Interviewer: The starting design is a 73-residue minibinder against the conjugative transfer protein TraW.

Target sequence: MKFSKAVAAAMLVAGAIGDVHAGMLGAIGPAYPIAEPDAVAQIMAKLRVKERSGELKRLQEAATHRSLDSAQNPAPVEGIRTATERSLRLIDPTVTYSKPVTTDDGRVVIPAGTKLNPLDLMPFTETLVFFDGRDREQAAGVERMMAHAGARVKPVLIAGSWLDLTKQFKKQVYFDQHGVLSARFGISVVPAVIQQRGKQLELSVIPAKELQ

Starting binder: DEEVDLSDEEFEELVEFFVRLLKIAGKASRDNFIKSNREHMNFFFQLRDPGSGRELSDSQLERLYDEAKRRLQ

Predicted complex (target, then binder):
């Protein structure tokens, strides 16, 4: 079953969370079909099932509500603060082969320890802007940035409603599910901007009022 | 059990990334090449689609490899 990228990302949130709540639908990654109109209709039909005891109905409705809330308002990425001053650092995206790359008969083509910078292979032409969508100043700053820089700016939420911001921006808005990218880039303060600079990635922390 | 939807643009960029990796490791076995470069491909994919939170499936990596190999012939 396929979901929209935004809903799929929301649904990748942790099967482990489902272990805490019986009937939790949002604990598995992109298993919930909220991105498809037919899937939403199917869930609404299940909610109309009448139960004399009321207990099964309440459990079904609660599970559906938690799943829909999870898709629309993914859990905030923890440990991220609001920027009050500018900062900048460069990130070396170079990776090292921990094991040799070999032919079928075991001949080494790339030795272990070989370093690869993916930016030597292909440029990264996008601009990622990580921000807290619950903060109106940050959302407004990101809007200004998109108006200036155009389609290559990808807004990435660390908190707030994906659906509301997509409607406000009239463009695709992304969400950093489980803080995977925030952790990878060491982002602890937002707004934060990632773009290529030479053969490295530039991480710029910029207070919301200064975004343009 | 679920695959990320790849746009035509994303597919083309991922294939080109594999083409360039194959130029470095062209004699590597298919399975070894895919296994050894899975993390590089997922890193590049996550930059292009920051909201996915998922890795490319084995099936998707195989399709990307097969197309990249075809372009080098």
């Amino acid at each position: 079953m396929k979901f929209s990228k935004a809903v799929a990302a929301a649904m990748l949130v942790a099967g482990a969370i489902g272990d805490v709540h019986a009937g939790m639908l949002g604990a598995i990654g992109p298993a919930y079909p909220i991105a498809e109109p037919d899937a939403v209709a199917q869930i609404m039909a299940k909610l109309r099932v009448k139960e004399r005891s009321g207990e099964l109905k309440r459990l079904q409705e609660a599970a559906t509500h938690r799943s829909l809330d999870s898709a629309q308002n993914p859990a905030p990425v923890e440990g991220i603060r609001t920027a009050t001053e500018r900062s900048l650092r460069l990130i070396d995206p170079t990776v090292t082969y921990s094991k040799p790359v070999t032919t079928d008969d075991g001949r080494v083509v790339i030795p272990a320890g070989t370093k690869l910078n993916p930016l030597d292979l292909m440029p990264f032409t996008e601009t990622l802007v990580f921000f807290d969508g619950r903060d109106r100043e940050q959302a407004a700053g990101v809007e200004r940035m998109m108006a200036h820089a155009g389609a290559r700016v990808k807004p990435v939420l660390i908190a707030g409603s994906w659906l509301d911001l997509t409607k406000q921006f009239k463009k695709q808005v992304y969400f950093d599910q489980h803080g995977v990218l925030s952790a990878r880039f060491g982002i602890s303060v937002v707004p934060a901007v990632i773009q290529q600079r030479g053969k490295q990635l530039e991480l710029s922390v910029i207070p919301a009022k200064e975004l343009q | 059990d679920e695959e990320v939807d790849l746009s035509d643009e994303e597919f083309e960029e991922l294939v080109e990334f594999f083409v360039r990796l194959l130029k470095i490791a062209g004699k590597a076995s298919r399975d070894n090449f895919i296994k050894s470069n899975r993390e590089h491909m997922n890193f590049f994919f996550q930059l292009r689609d920051p909201g996915s939170g998922r890795e490319l499936s084995d099936s998707q990596l195989e399709r990307l490899y097969d197309e990249a190999k075809r372009r080098l012939q």

How does it sit?

Designer: The binder's first helix lays F17, R20 and L21 against target L121. Its second runs past target T102, Y97 and P118 to F185, and the following loop sets P50 against target V156 and Y174. All structures and binding outcomes here are computed predictions, not assay measurements.

Interviewer: The first round mutates the binder with E13A, H40Y and D49G. Gain, loss or neutral?

Designer: A predicted loss. Y40 adds hydrogen bonds to the backbone of target V95 and L116, but the binder shifts. G49 gives up a salt bridge to target K5, and binder P50 leaves target V156. These losses may outweigh the new bonds.

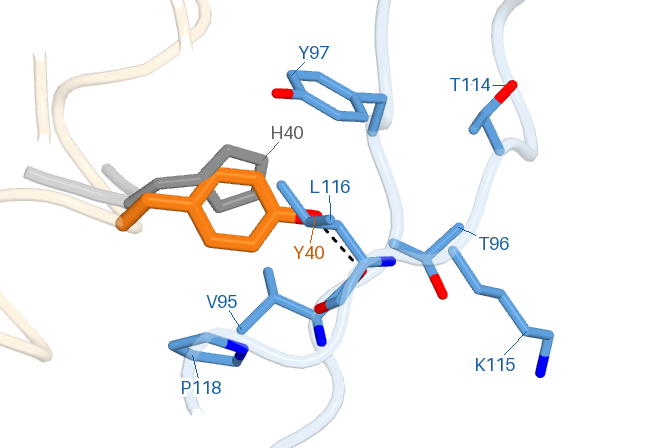
H40Y near target V95, Y97 and L116, with the old side chain gray, the new orange and target residues blue. Dashes in these pictures mark polar contacts in a single prediction; the description keeps to bonds found in a majority of the models.

Interviewer: Should A28Y with F43D be carried forward?

Designer: No, predicted binding falls sharply, leaving no reliable placement. F43 rests against target P93, P118, R184 and F185, a largely nonpolar patch where burying aspartate is probably costly. The bulkier loop residue Y28 could also contribute.

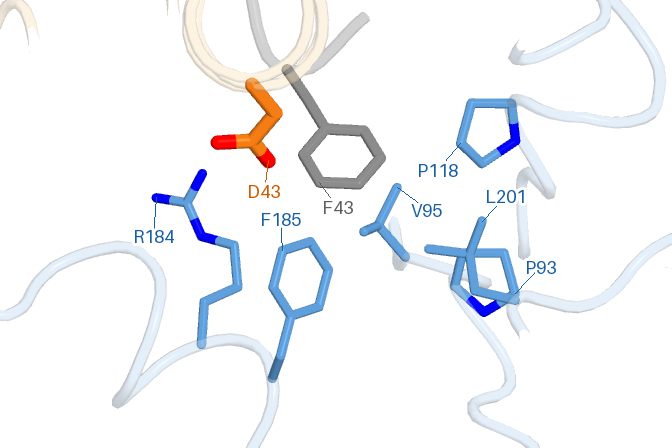
F43D beside target P93, P118, R184 and F185.

Interviewer: Do S7N, E13Q and Q46M make a poorer binder than the current lead?

Designer: No, a roughly equivalent one in prediction, so the lead stays. Q13 settles against target M122 and M46 against target L181, firming up glancing contacts without evident benefit. Position 7 stays off the interface.

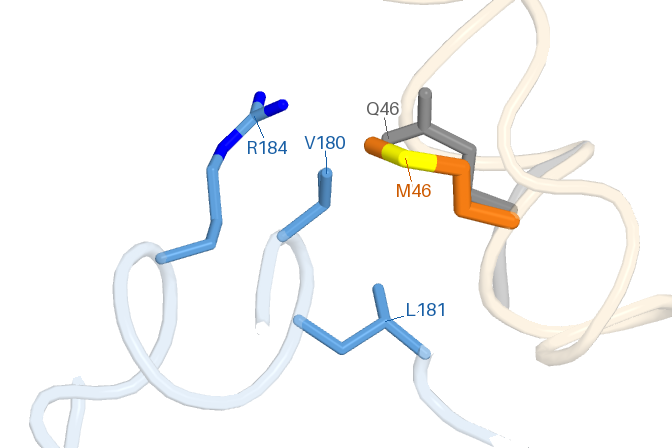
Q46M near target V180, L181 and R184.

Interviewer: What is the net effect of E3W, A28G, H40F and S52Y?

Designer: A loss in modelled binding. F40 keeps target V95 and L116 but loses Y97, and binder F43 slips off target F185. G28 only grazes the target, while W3 and Y52 find no lasting contact. Both larger rings at 40 accompany losses, so histidine may fit better.

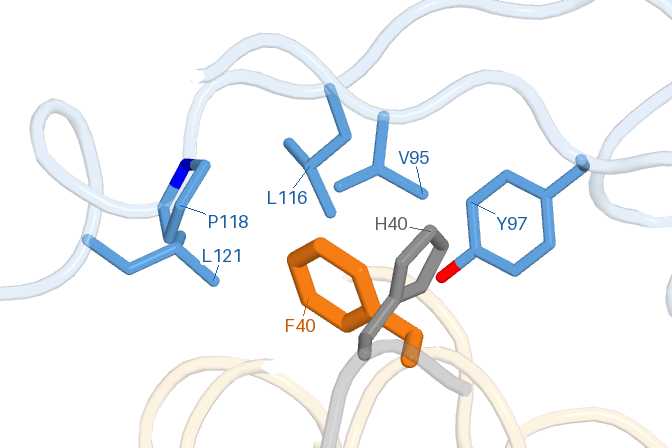
H40F among target V95, Y97 and L116.

Interviewer: Does S36F with P50V raise affinity?

Designer: No, predicted affinity drops steeply, and the binder has no dependable position. Phenylalanine may crowd target Y97, where the small serine sits. Valine removes the proline that meets target K154, V156 and Y174 and probably shapes the loop. Either could be responsible.

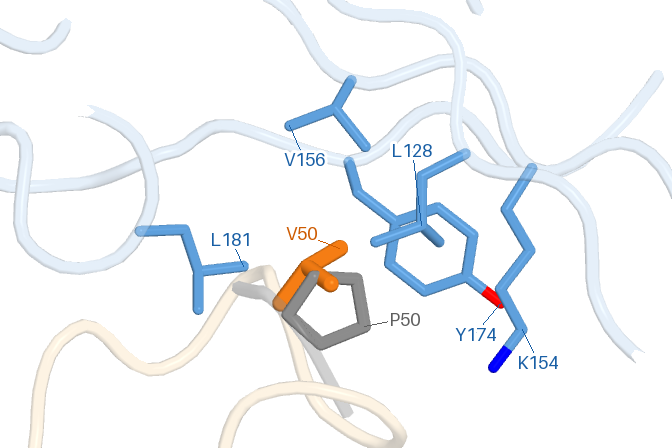
P50V beside target K154, V156 and Y174.

Interviewer: How would you label E9D with L21Y?

Designer: A computed loss. Position 9 makes no stable contact. Y21 reaches target L116 as well as L121, but the binder moves: its R20 loses target M122, and its F43 loses target P93 and P118. The larger ring seems to cost contacts elsewhere.

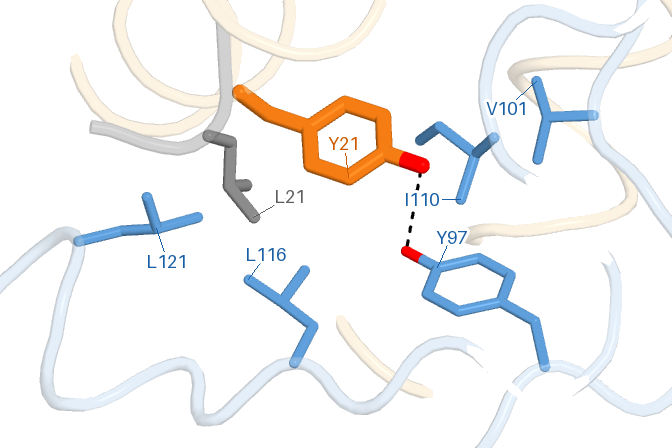
L21Y near target L116 and L121.

Interviewer: Should S29N, F43Q, R48W and P50K go forward?

Designer: No, they are expected to undermine binding severely, and no trustworthy arrangement emerges. S29 and R48 use their backbones to hydrogen-bond with target T102 and K154, respectively, which new side chains could in principle preserve. I suspect the polar replacements at the nonpolar contacts 43 and 50, though nothing isolates them.

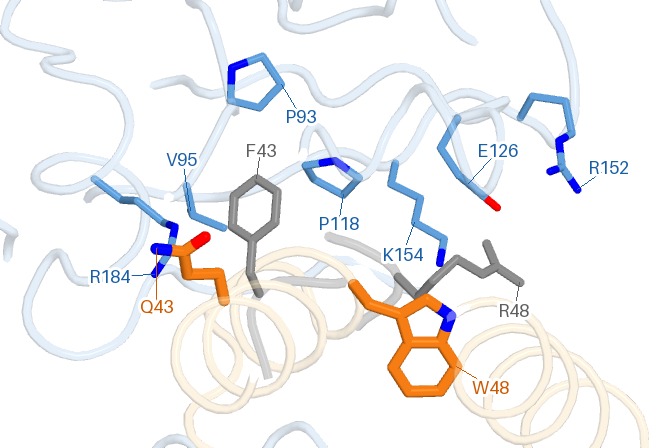
F43Q and R48W, laid onto the earlier design's pose, near target P93, P118, K154 and R184.

Interviewer: Is the variant with E2L, E3D, E13I and L21F a poorer binder?

Designer: Yes, it is predicted to be poorer. Positions 2 and 3 stay clear, and I13 just brushes target M122. F21 adds target Y97 and L116, but binder F43 loses target F185. Again a ring at 21 accompanies a shift and disruption elsewhere.

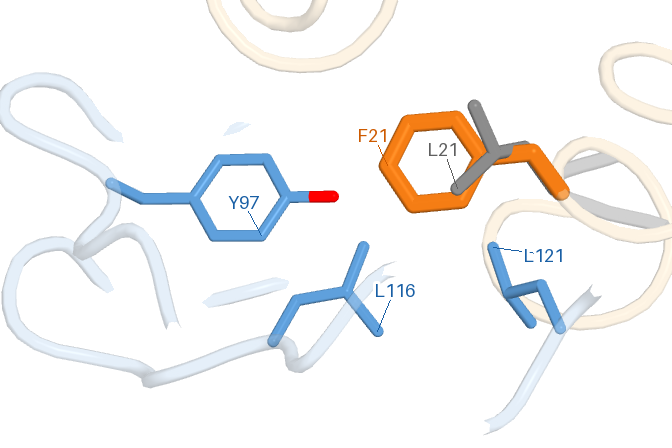
L21F near target Y97, L116 and L121, with the old binder laid onto the new pose.

Interviewer: What is the net effect of L21A, A25L and F44L?

Designer: A predicted loss. A21 hardly reaches target L121. L25 adds target V101 alongside I110, and L44 trades target M122 for P118. Smaller and larger residues at 21 both appear in weaker designs, suggesting that leucine is about the size this surface accommodates.

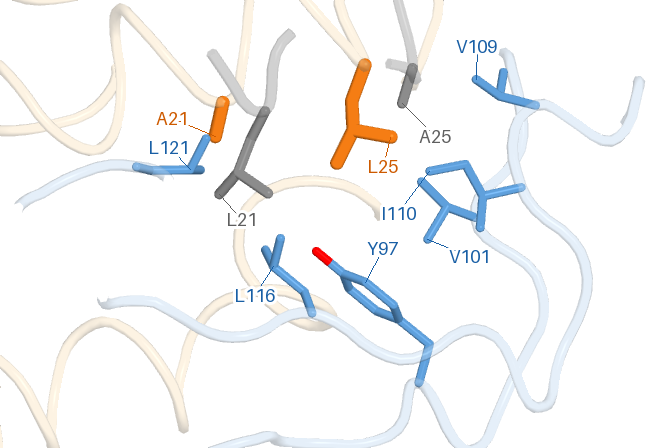
A25L and L21A near target V101, I110 and L121.

Interviewer: Does F43L with D49N raise affinity?

Designer: Yes, predicted affinity improves, making this the current lead. L43 keeps target P93, P118 and R184 but releases F185, and N49 loses the salt bridge to target K5. As the binder shifts, its E39 forms a salt bridge with target R184 and its L47 reaches target L201. A smaller hydrophobic residue may permit better seating, though the mutations share the credit.

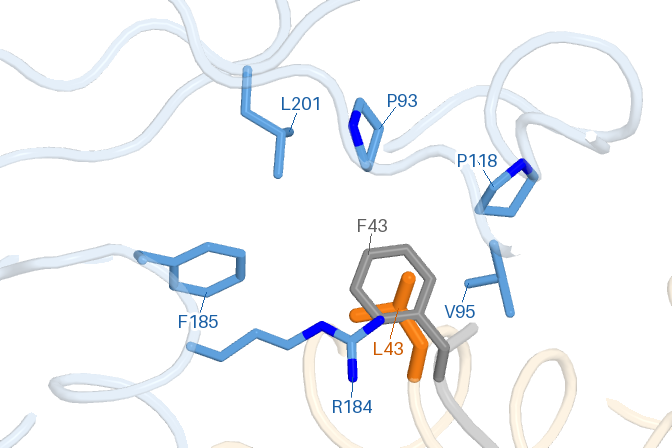
F43L among target P93, P118, R184 and F185.

Interviewer: Gain, loss or neutral for A25D, N32P and L47V?

Designer: A large predicted loss. The shorter V47 keeps target F124 but loses F185 and L201. P32 drops the hydrogen bond to target T102's backbone and may distort the second helix, while D25 puts charge against nonpolar target V109 and I110. New contacts from binder S29 apparently cannot compensate.

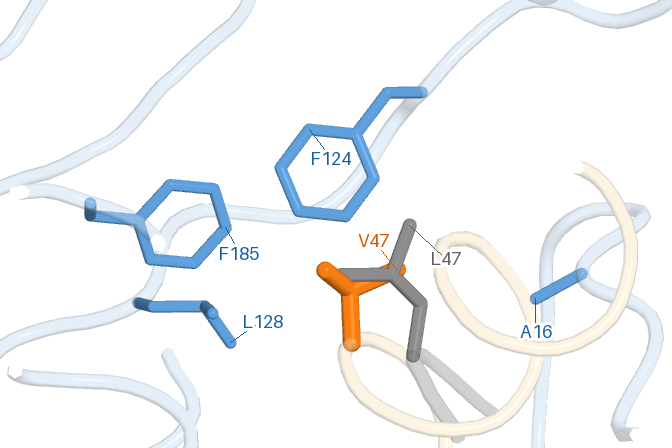
L47V near target F124 and F185, with the old binder laid onto the new pose.

Interviewer: Should F44V, S52A and S59R be kept?

Designer: Yes, modelled binding improves, and this becomes the current lead. V44 leaves target M122 and only skims P118, while positions 52 and 59 hold no contact. Binder I24 gains target L121 and binder H40 gains target P118, although the E39 salt bridge and A25's packing on target I110 disappear. These exchanges don't clearly explain the gain.

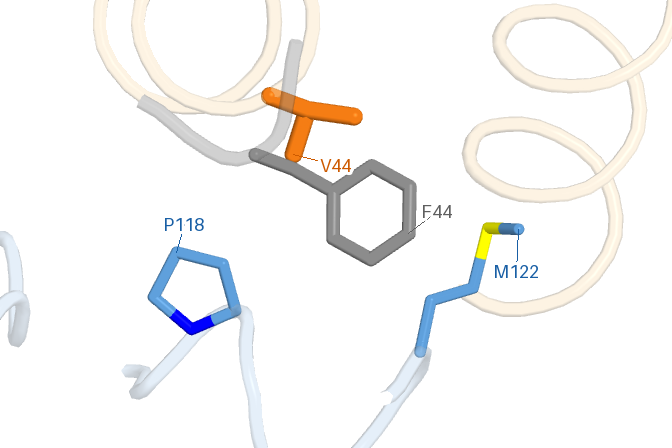
F44V near target P118 and M122.

Interviewer: Does E10M with P50L give a poorer binder?

Designer: Yes, far poorer in prediction. Position 10 stays off the target. L50 retains target L128, V156 and Y174 and adds K154 and L181, but the binder shifts. Contacts alone don't explain the drop; proline's backbone constraint may matter more than extra packing.

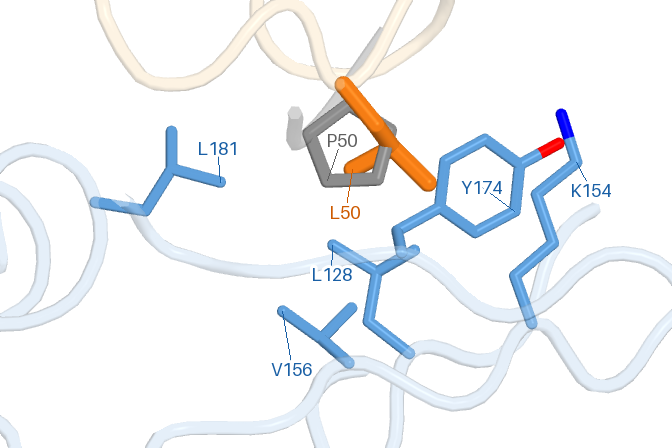
P50L among target L128, K154, V156, Y174 and L181.

Interviewer: What is the net effect of A25G, N32T, L43F and A52P?

Designer: A computed loss. T32 lacks the hydrogen bond to target T102, while G25 and P52 make only faint contact. F43 reaches target P118 and L201, but binder H40 loses the former and binder L47 the latter, so the ring may displace its neighbors.

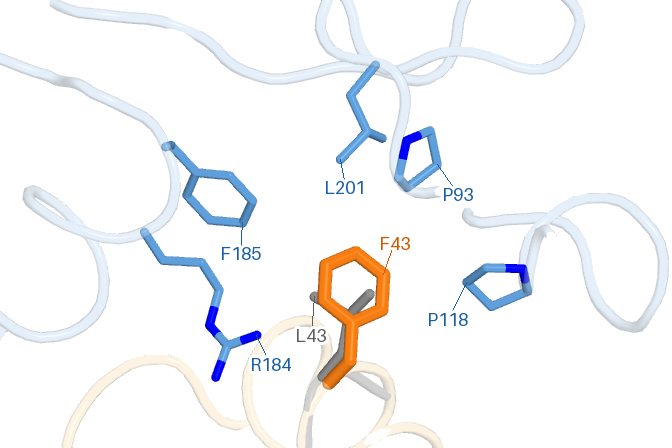
L43F near target P93, P118, R184 and L201.

Interviewer: Do E13I, R20W and L43Q raise affinity?

Designer: No, expected affinity falls heavily. W20 still touches target L121 but loses arginine's hydrogen bond to its backbone. Q43 keeps target R184 while abandoning P93 and F185, consistent with that patch preferring hydrophobic partners. I13 makes no sustained contact.

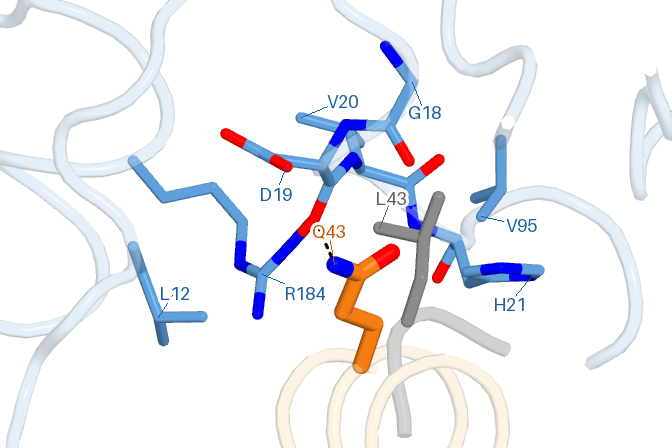
L43Q near target V95 and R184.

Interviewer: How would you label D1E, N32T, S36G and N37H?

Designer: A predicted gain, and the new current lead. T32 hydrogen-bonds to target T102's backbone this time. H37 preserves the hydrogen bond and packing with target Y97, G36 eases away from that ring, and E1 stays clear. Binder A25 regains target I110. Glycine may make room for closer seating, but no mutation is isolated.

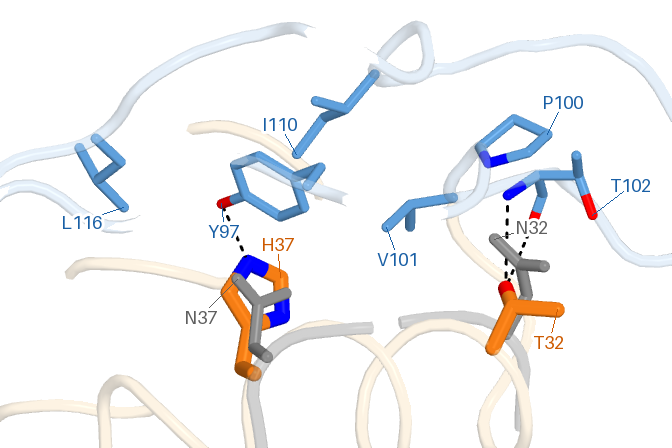
N32T and N37H near target Y97, V101 and T102.

Interviewer: Should S7T, L43F and R54Q go forward?

Designer: They are optional: predicted binding is about unchanged, so the lead stays. Positions 7 and 54 lie off the interface. F43 adds target L119 and L201, and binder R48 gains a salt bridge to target E126. However, R48 also nears the like-charged target K154, and binder H40 loses target P118. The changes may cancel.

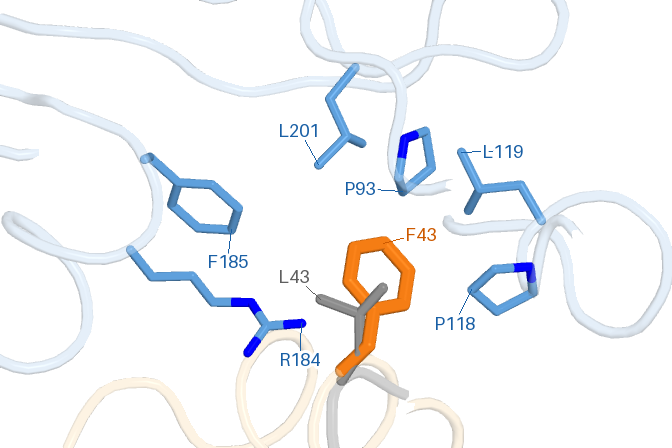
L43F among target P93, P118, L119, R184 and L201.

Interviewer: Which design is best overall?

Designer: The one from round sixteen, carrying D1E, N32T, S36G, N37H, F43L, F44V, D49N, S52A and S59R. It is predicted to bind far better than the start, with a confidently modelled interface.

Final binder: EEEVDLSDEEFEELVEFFVRLLKIAGKASRDTFIKGHREHMNLVFQLRNPGAGRELSDRQLERLYDEAKRRLQ

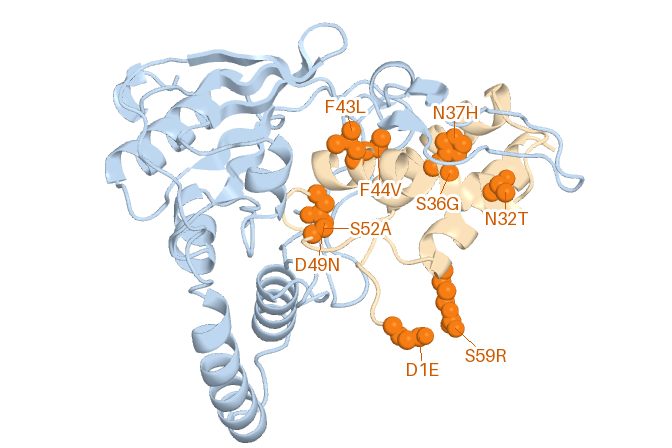
The final complex, with the target pale blue, the binder pale orange and side chains that differ from the start as orange spheres.

Interviewer: What does this target want from a binder?

Designer: The predictions favor well-fitted hydrophobic side chains: binder F17, L21 and I24 around target L121, L43 against target P93 and P118, and L47 against target F124, F185 and L201. Phenylalanine is also tolerated at 43. They favor keeping P50 by target V156 and Y174, and H40 among target V95, Y97 and L116.

Hydrogen bonds complete the modelled interface, from binder R20 to target L121's backbone, S29 and T32 to target T102, and H37 to target Y97. Small residues at 36 and 44 appear acceptable, and the salt bridge from 49 dispensable.

Because mutations come in groups, the warnings are inferences. The predictions argue against polar residues at 43, replacing P50, shortening L47, resizing L21 and larger rings at 40. Extra contact at one position often comes with lost packing at another.